A tyrosine on a loop was the most distinctive residue of this site, with much of the starting binder gathered around its ring. It belonged to the target, a bacterial protein containing the N-terminal domain of the thiol:disulfide interchange protein DsbD.

Target sequence: MNCFSRIAGIALCAAAAFAQAPSSGVLTVTEPAKLIVKRTENPAFELKVSLRPGYHANSNTPTEEYLIPFKLTWEPGALEVAEVVYPKPKLEKYDFTDKPISVFGGEFSVVTKFKRAANPALGPGYITGKLRYQACNDKMCLPPKSVEIRLPILMQ

The starting design was a 65-residue minibinder: QREQMRKDALDRAEIFLRLLRENEILPKMAIAFLPWIKEVEHPEVKRVLRKVVEELGKKGYSFKL

The two are predicted to dock like this:
Amino acid sequence: MNCFSRIAGIALCAAAAFAQAPSSGVLTVTEPAKLIVKRTENPAFELKVSLRPGYHANSNTPTEEYLIPFKLTWEPGALEVAEVVYPKPKLEKYDFTDKPISVFGGEFSVVTKFKRAANPALGPGYITGKLRYQACNDKMCLPPKSVEIRLPILMQ
Amino acid sequence: QREQMRKDALDRAEIFLRLLRENEILPKMAIAFLPWIKEVEHPEVKRVLRKVVEELGKKGYSFKL
């Protein structure tokens, strides 16, 4: 009862996430499923991202120099990055903007196209990514954040 | 991580200071970022932030440090 009540209260208490300075509840990512990498293919990984209603993040192509871009990067390892594909951003105007700004909102995906490194370690492993973003609502911007992405892989 | 947050905040404060002095940014746009810049609580950032607030004051806007 007590554990379930606290978990339910925290998980369902969107007001705490809305009222608090921490932005951990504003953006969530779906836990990555294991990526099986066959010798004959260049694998792709879809990172599913969700932003809380009322919030947006700067896109990967921000319109102003002070806007911190949405950026997914990966540490080198058994896989190398060939391309990171972002969704099409929207241009939106908010109370604090005089010009539209380039944003992502709602639910979307960032797709990484990989290629095998030369002489990669075979078998099970991980590759580590970092998602950097800054979210704002219609009045103010939150601190920029980085989310670690641990992608389990099986190199065949 | 802390060093990146300080750098991000300082860079933005310097950009806002320049843009406000040049009348190239809507004051509300700069103000939307000041709460998180203030939250960094670093002497170098505070020094620039005071100048930003002074420029906002000249334009009829206030922000509490």

All structures and effects described here came from computation, and none was measured in an experiment.

The binder's first helix lay against that tyrosine, Y66, and its neighbours E65 and I68. A connecting loop and the second helix met two other target loops, around F96 and C141. Each candidate was built from the incumbent, the best design so far, and compared with it.

The first candidate changed A to P at position 32 and was expected to be a much weaker binder. In the second helix, proline kept alanine's contact with target F96 and its backbone hydrogen bond to C141. However, binder L19 left Y66, K28 left F96, and M29 lost its backbone bond to F96. Proline's rigid ring may have distorted the helix.

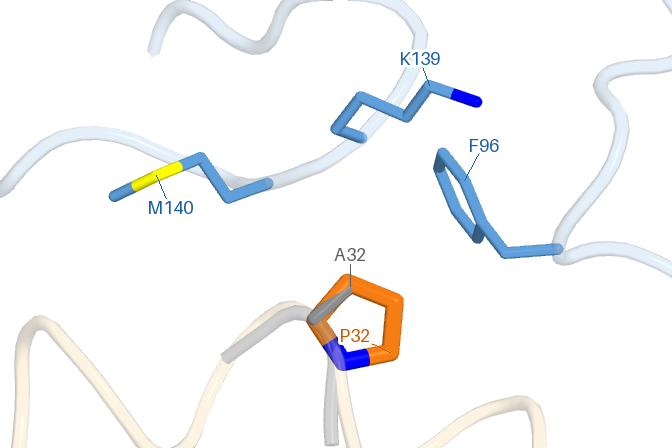
A to P at position 32, with the old side chain gray, the new one orange, and target F96, K139 and M140 blue. The close-ups each come from a single predicted structure, whose polar contacts are dashed; only those that persist from model to model count as bonds in the text.

Predicted affinity fell steeply with R to E at position 18 and K to E at position 28. Binder R18 had formed a salt bridge with target E65, while K28 had rested on F96, near D95. The candidate could not be placed reliably on the target. Both mutations put negative charge near an acidic residue, so repulsion was plausible for either.

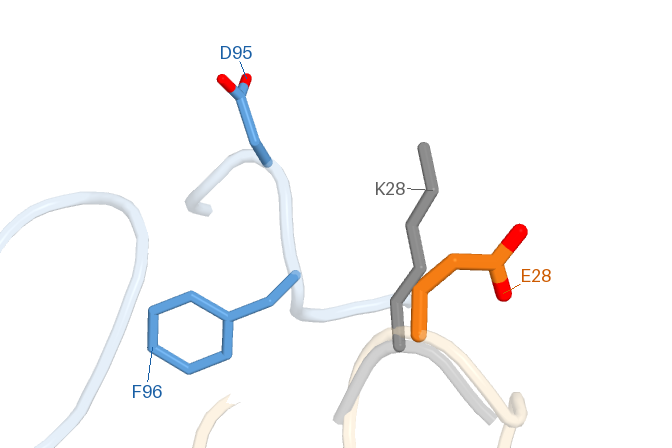
K to E at position 28 near target D95 and F96, with the candidate superimposed on the earlier pose.

Pairing L to H at position 19 with F to M at position 33 was predicted to be severely damaging. Binder L19 had leaned on target Y66, and F33 had reached Y66, L67 and C141. No dependable binding arrangement emerged. A more polar histidine and the loss of an aromatic ring could each have weakened this hydrophobic cluster.

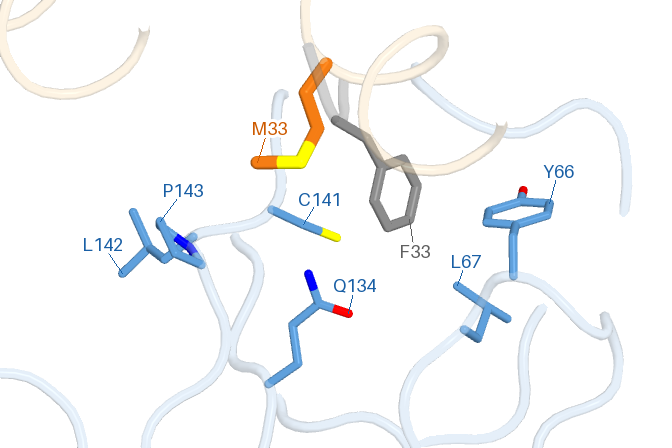
F to M at position 33 among target Y66, L67, Q134 and C141.

With M to A at position 5 and L to P at position 26, predicted affinity dropped sharply. Binder M5 had only grazed target P143, whereas L26, in the connecting loop, had lain against D98. The candidate's placement was uncertain. Proline may have restricted the loop, although its effect was not tested alone.

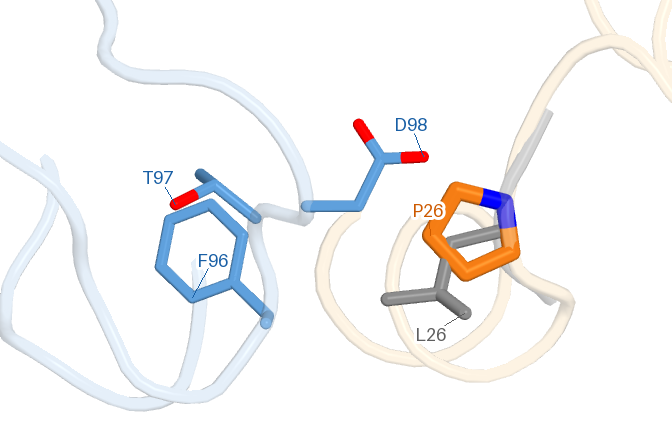
L to P at position 26 beside target F96, T97 and D98, with the candidate overlaid on the earlier pose.

L to H at position 26, together with F to I at position 33, gave what was expected to be a far weaker binder. The leucine at target D98 and the ring spanning Y66, L67 and C141 were both gone, and no trustworthy complex resulted. Shorter, branched isoleucine may have filled the ring's space poorly, but histidine could also have contributed.

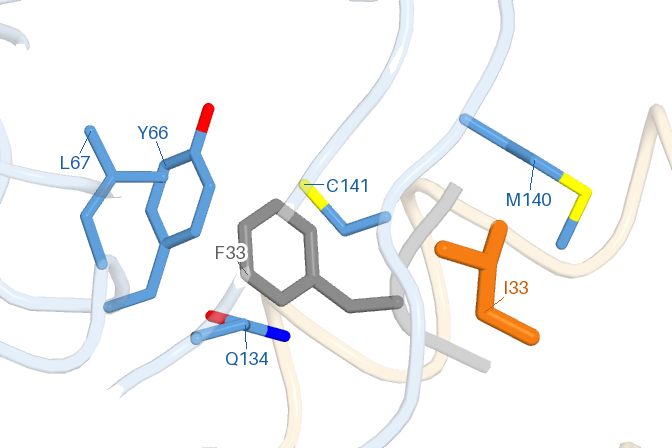
F to I at position 33 near target Y66, L67 and C141.

Predicted affinity rose with M to V at position 5 and E to Q at position 14. Valine brushed target P144 where methionine had brushed P143, and binder D8 gained a contact with P144. Position 14 had no lasting contact in either form. These small shifts did not clearly explain the gain or assign it to one mutation. The candidate became the incumbent, carrying both forward.

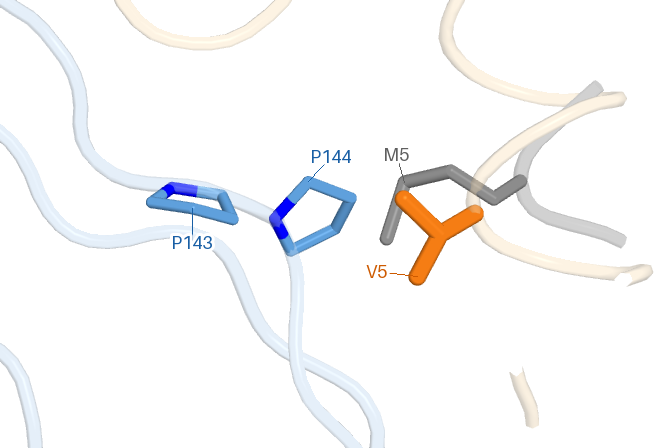
M to V at position 5 next to target P143 and P144.

The combination of F to L at position 16 and L to R at position 26 was predicted to be highly damaging. Binder F16 had sat against target Y66, which the smaller leucine scarcely reached. Arginine kept the contact with D98 but formed no salt bridge. Poorer coverage of the tyrosine was the more visible loss, though neither mutation was isolated.

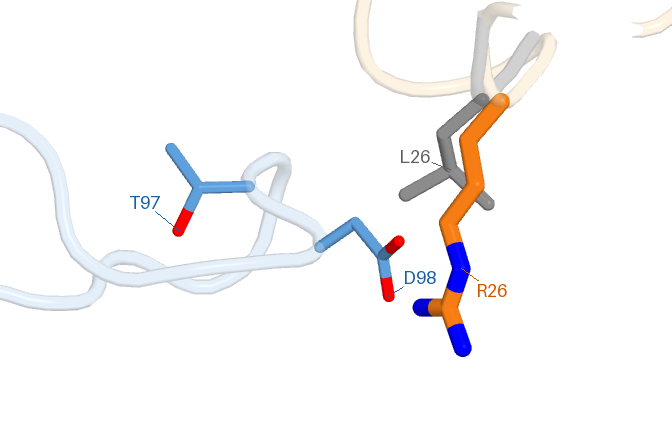
L to R at position 26 near target T97 and D98, with the old binder superimposed on the new pose.

A candidate carrying M to E at position 29 and A to P at position 32 was expected to bind far more weakly. Binder M29 had linked target Y66, F96 and T97, and positions 29 and 32 had made backbone bonds to F96 and C141, respectively. The model found no convincing fit. Burying a carboxylate between aromatic rings would be costly, and this proline had already fared badly alone.

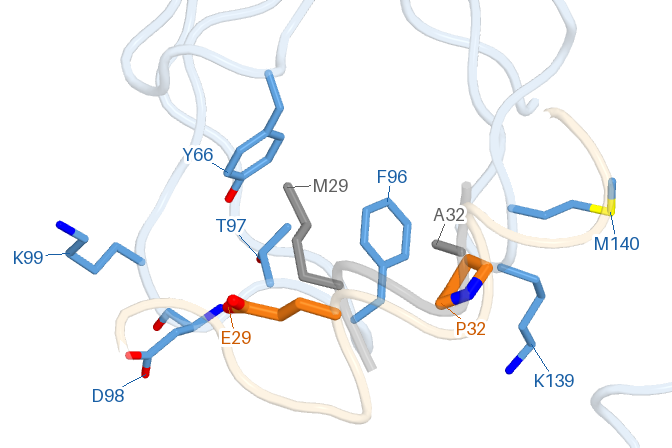
M to E at position 29 and A to P at position 32 near target Y66, F96 and M140, overlaid on the earlier pose.

A to P at position 32 returned on its own, now with V5 and Q14 present, and predicted affinity fell. Proline again preserved the contacts with target F96 and C141, but binder L19 and M29 left Y66, and K28 left F96. Binder Q1 gained a hydrogen bond to the backbone of target S146, while R12 came near the like-charged target R132. As before, the proline seemed to unsettle the surrounding interface.

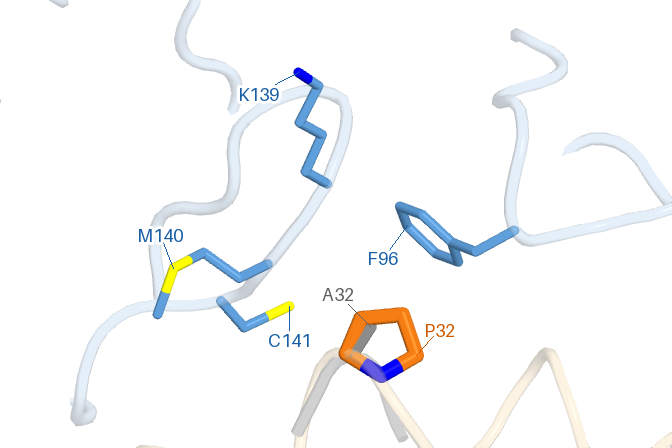
A to P at position 32 beside target F96, M140 and C141.

L to K at position 26 with K to E at position 64 was predicted to be advantageous. Lysine retained leucine's contact with target D98 and added a hydrogen bond to the backbone of D95, while binder K28 gained a salt bridge with D95. Position 64 made no persistent contact before or after. A flexible amine plausibly suited this acidic loop, though the credit could not be divided. Both mutations passed into the new incumbent.

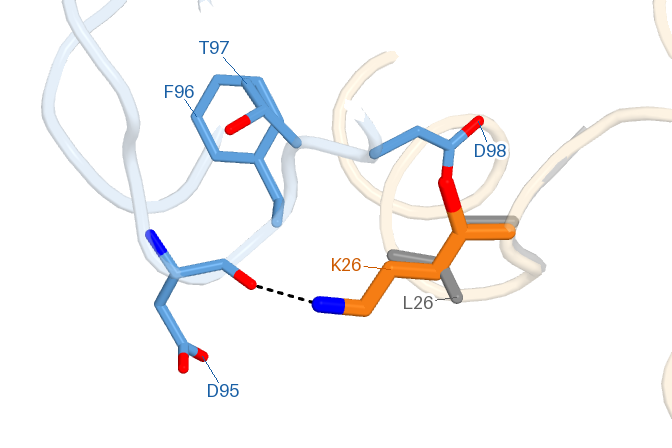
L to K at position 26 along target D95, F96, T97 and D98.

Changing A to V at position 32 and W to F at position 36 lowered predicted affinity greatly. Valine kept alanine's contacts and also touched target K139 and M140. Phenylalanine held P143 and P144 but lost tryptophan's reach to C141 and L142, and binder D8 left P144. The smaller ring may have covered too little, or valine may have crowded a tight spot.

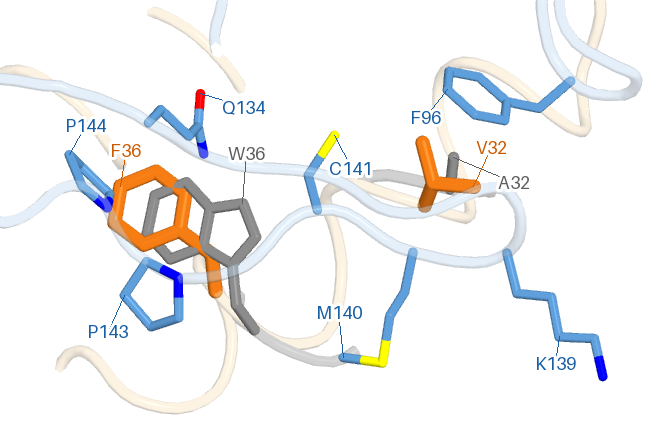
W to F at position 36 and A to V at position 32 near target F96, M140, C141, P143 and P144.

R to F at position 12 produced a candidate expected to be a stronger binder. Phenylalanine gave up arginine's hydrogen bond to the backbone of target Y66, kept touching Y66 and I68, and reached Q134. Binder F33 moved from Y66 to Q134 and K26 gained F96, while D8 left I68 and I15 left E65. A neutral ring probably suited this largely nonpolar patch better than a charge. This became the incumbent.

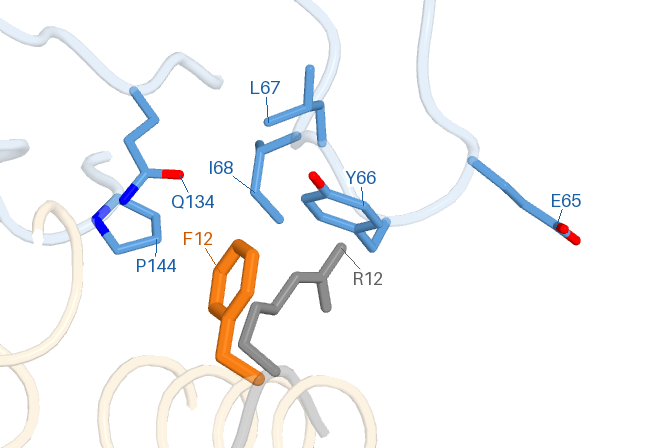
R to F at position 12 among target Y66, I68 and Q134.

Predicted affinity declined with D to I at position 8. Isoleucine still touched target P144 but could not replace the salt bridge to R132. Binder F12 also lost Q134, and I25 lost Y66. The charge pair had probably helped anchor the first helix.

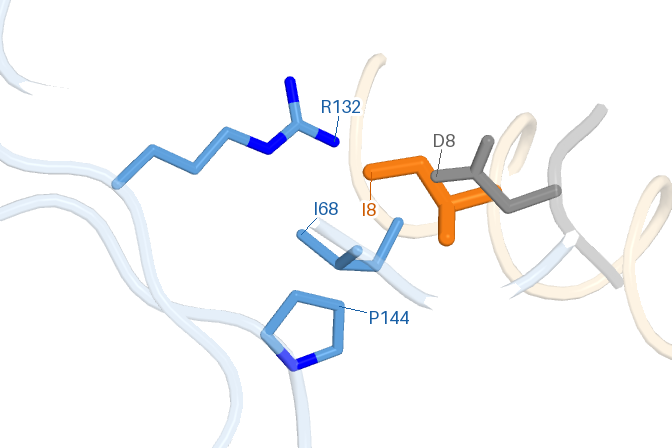
D to I at position 8 near target I68, R132 and P144.

K to R at position 28 was predicted to be tolerated, with essentially no change. Arginine stayed against target F96 but lacked lysine's salt bridge to D95, suggesting that this bridge was dispensable when a long, positive side chain remained. The incumbent kept its lysine.

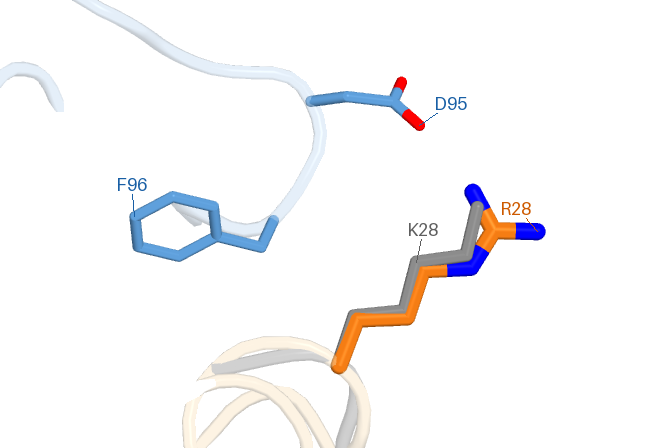
K to R at position 28 beside target D95 and F96.

The candidate with K to R at position 26 and P to D at position 35 was expected to be a much weaker binder. Arginine kept target D98 and a hydrogen bond to the T97 backbone, but lost lysine's contacts with D95 and F96. Aspartate, like proline, touched M140, placing a charge against a nonpolar side chain. Binder F33 gained F96 and C136, while F12 and I15 both left Y66. Either mutation could have caused this shift.

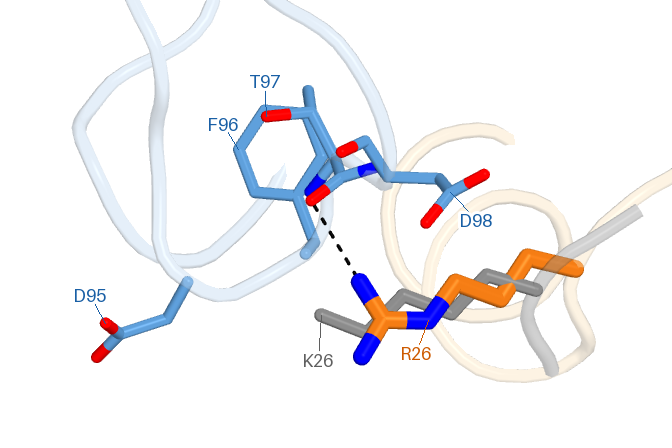
K to R at position 26 near target D95, F96, T97 and D98.

V to M at position 5 and W to Y at position 36 brought a large fall in predicted affinity. Binder V5 had only skimmed target P144, whereas W36 had covered C141 through P144. No reliable pose was obtained. Since earlier designs had bound in the models with M5, the smaller, hydroxyl-bearing tyrosine was the likelier cause, though this remained an inference.

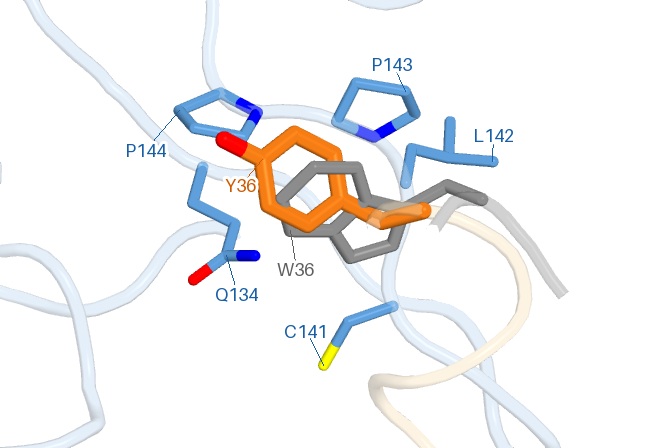
W to Y at position 36 beside target C141, L142, P143 and P144.

The best design overall therefore carried V5, F12, Q14, K26 and E64. It had a confidently modelled interface and was expected to be a far stronger binder than the start.

Final sequence: QREQVRKDALDFAQIFLRLLRENEIKPKMAIAFLPWIKEVEHPEVKRVLRKVVEELGKKGYSFEL

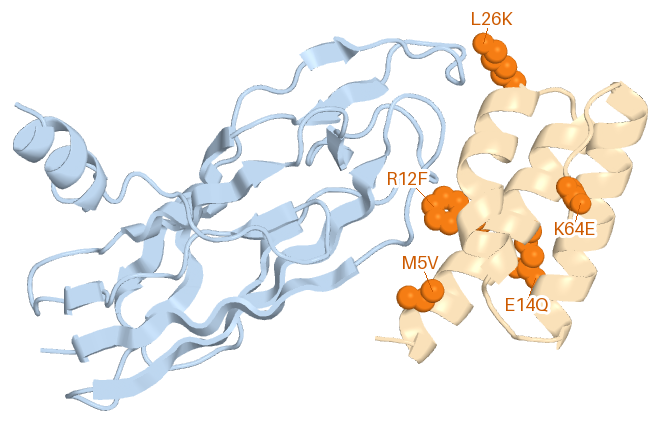
The whole final complex, with the target pale blue, the binder pale orange, and side chains differing from the start as orange spheres.

The predictions favored a hydrophobic surround for target Y66, supplied by binder F12, I15, F16, L19, I25 and M29, with F33 nearby on L67, Q134 and C141. They also favored an acid at binder position 8 facing target R132, and lysine or arginine at position 28 over F96. Both preferences at positions 8 and 12 rested on single mutations. With less certainty, because the mutations came in pairs, they favored lysine at position 26 along the target's acidic loop, P35 against M140, and a broad tryptophan at position 36 across C141 to P144.

Binder position 32, whose backbone bonded to target C141, fared best as a small alanine, and proline there was consistently predicted to be damaging. The paired mutations further argued for avoiding smaller replacements for the aromatics at positions 16, 33 and 36, acids near target E65 or D95, and new charges against the nonpolar faces of Y66, F96 and M140.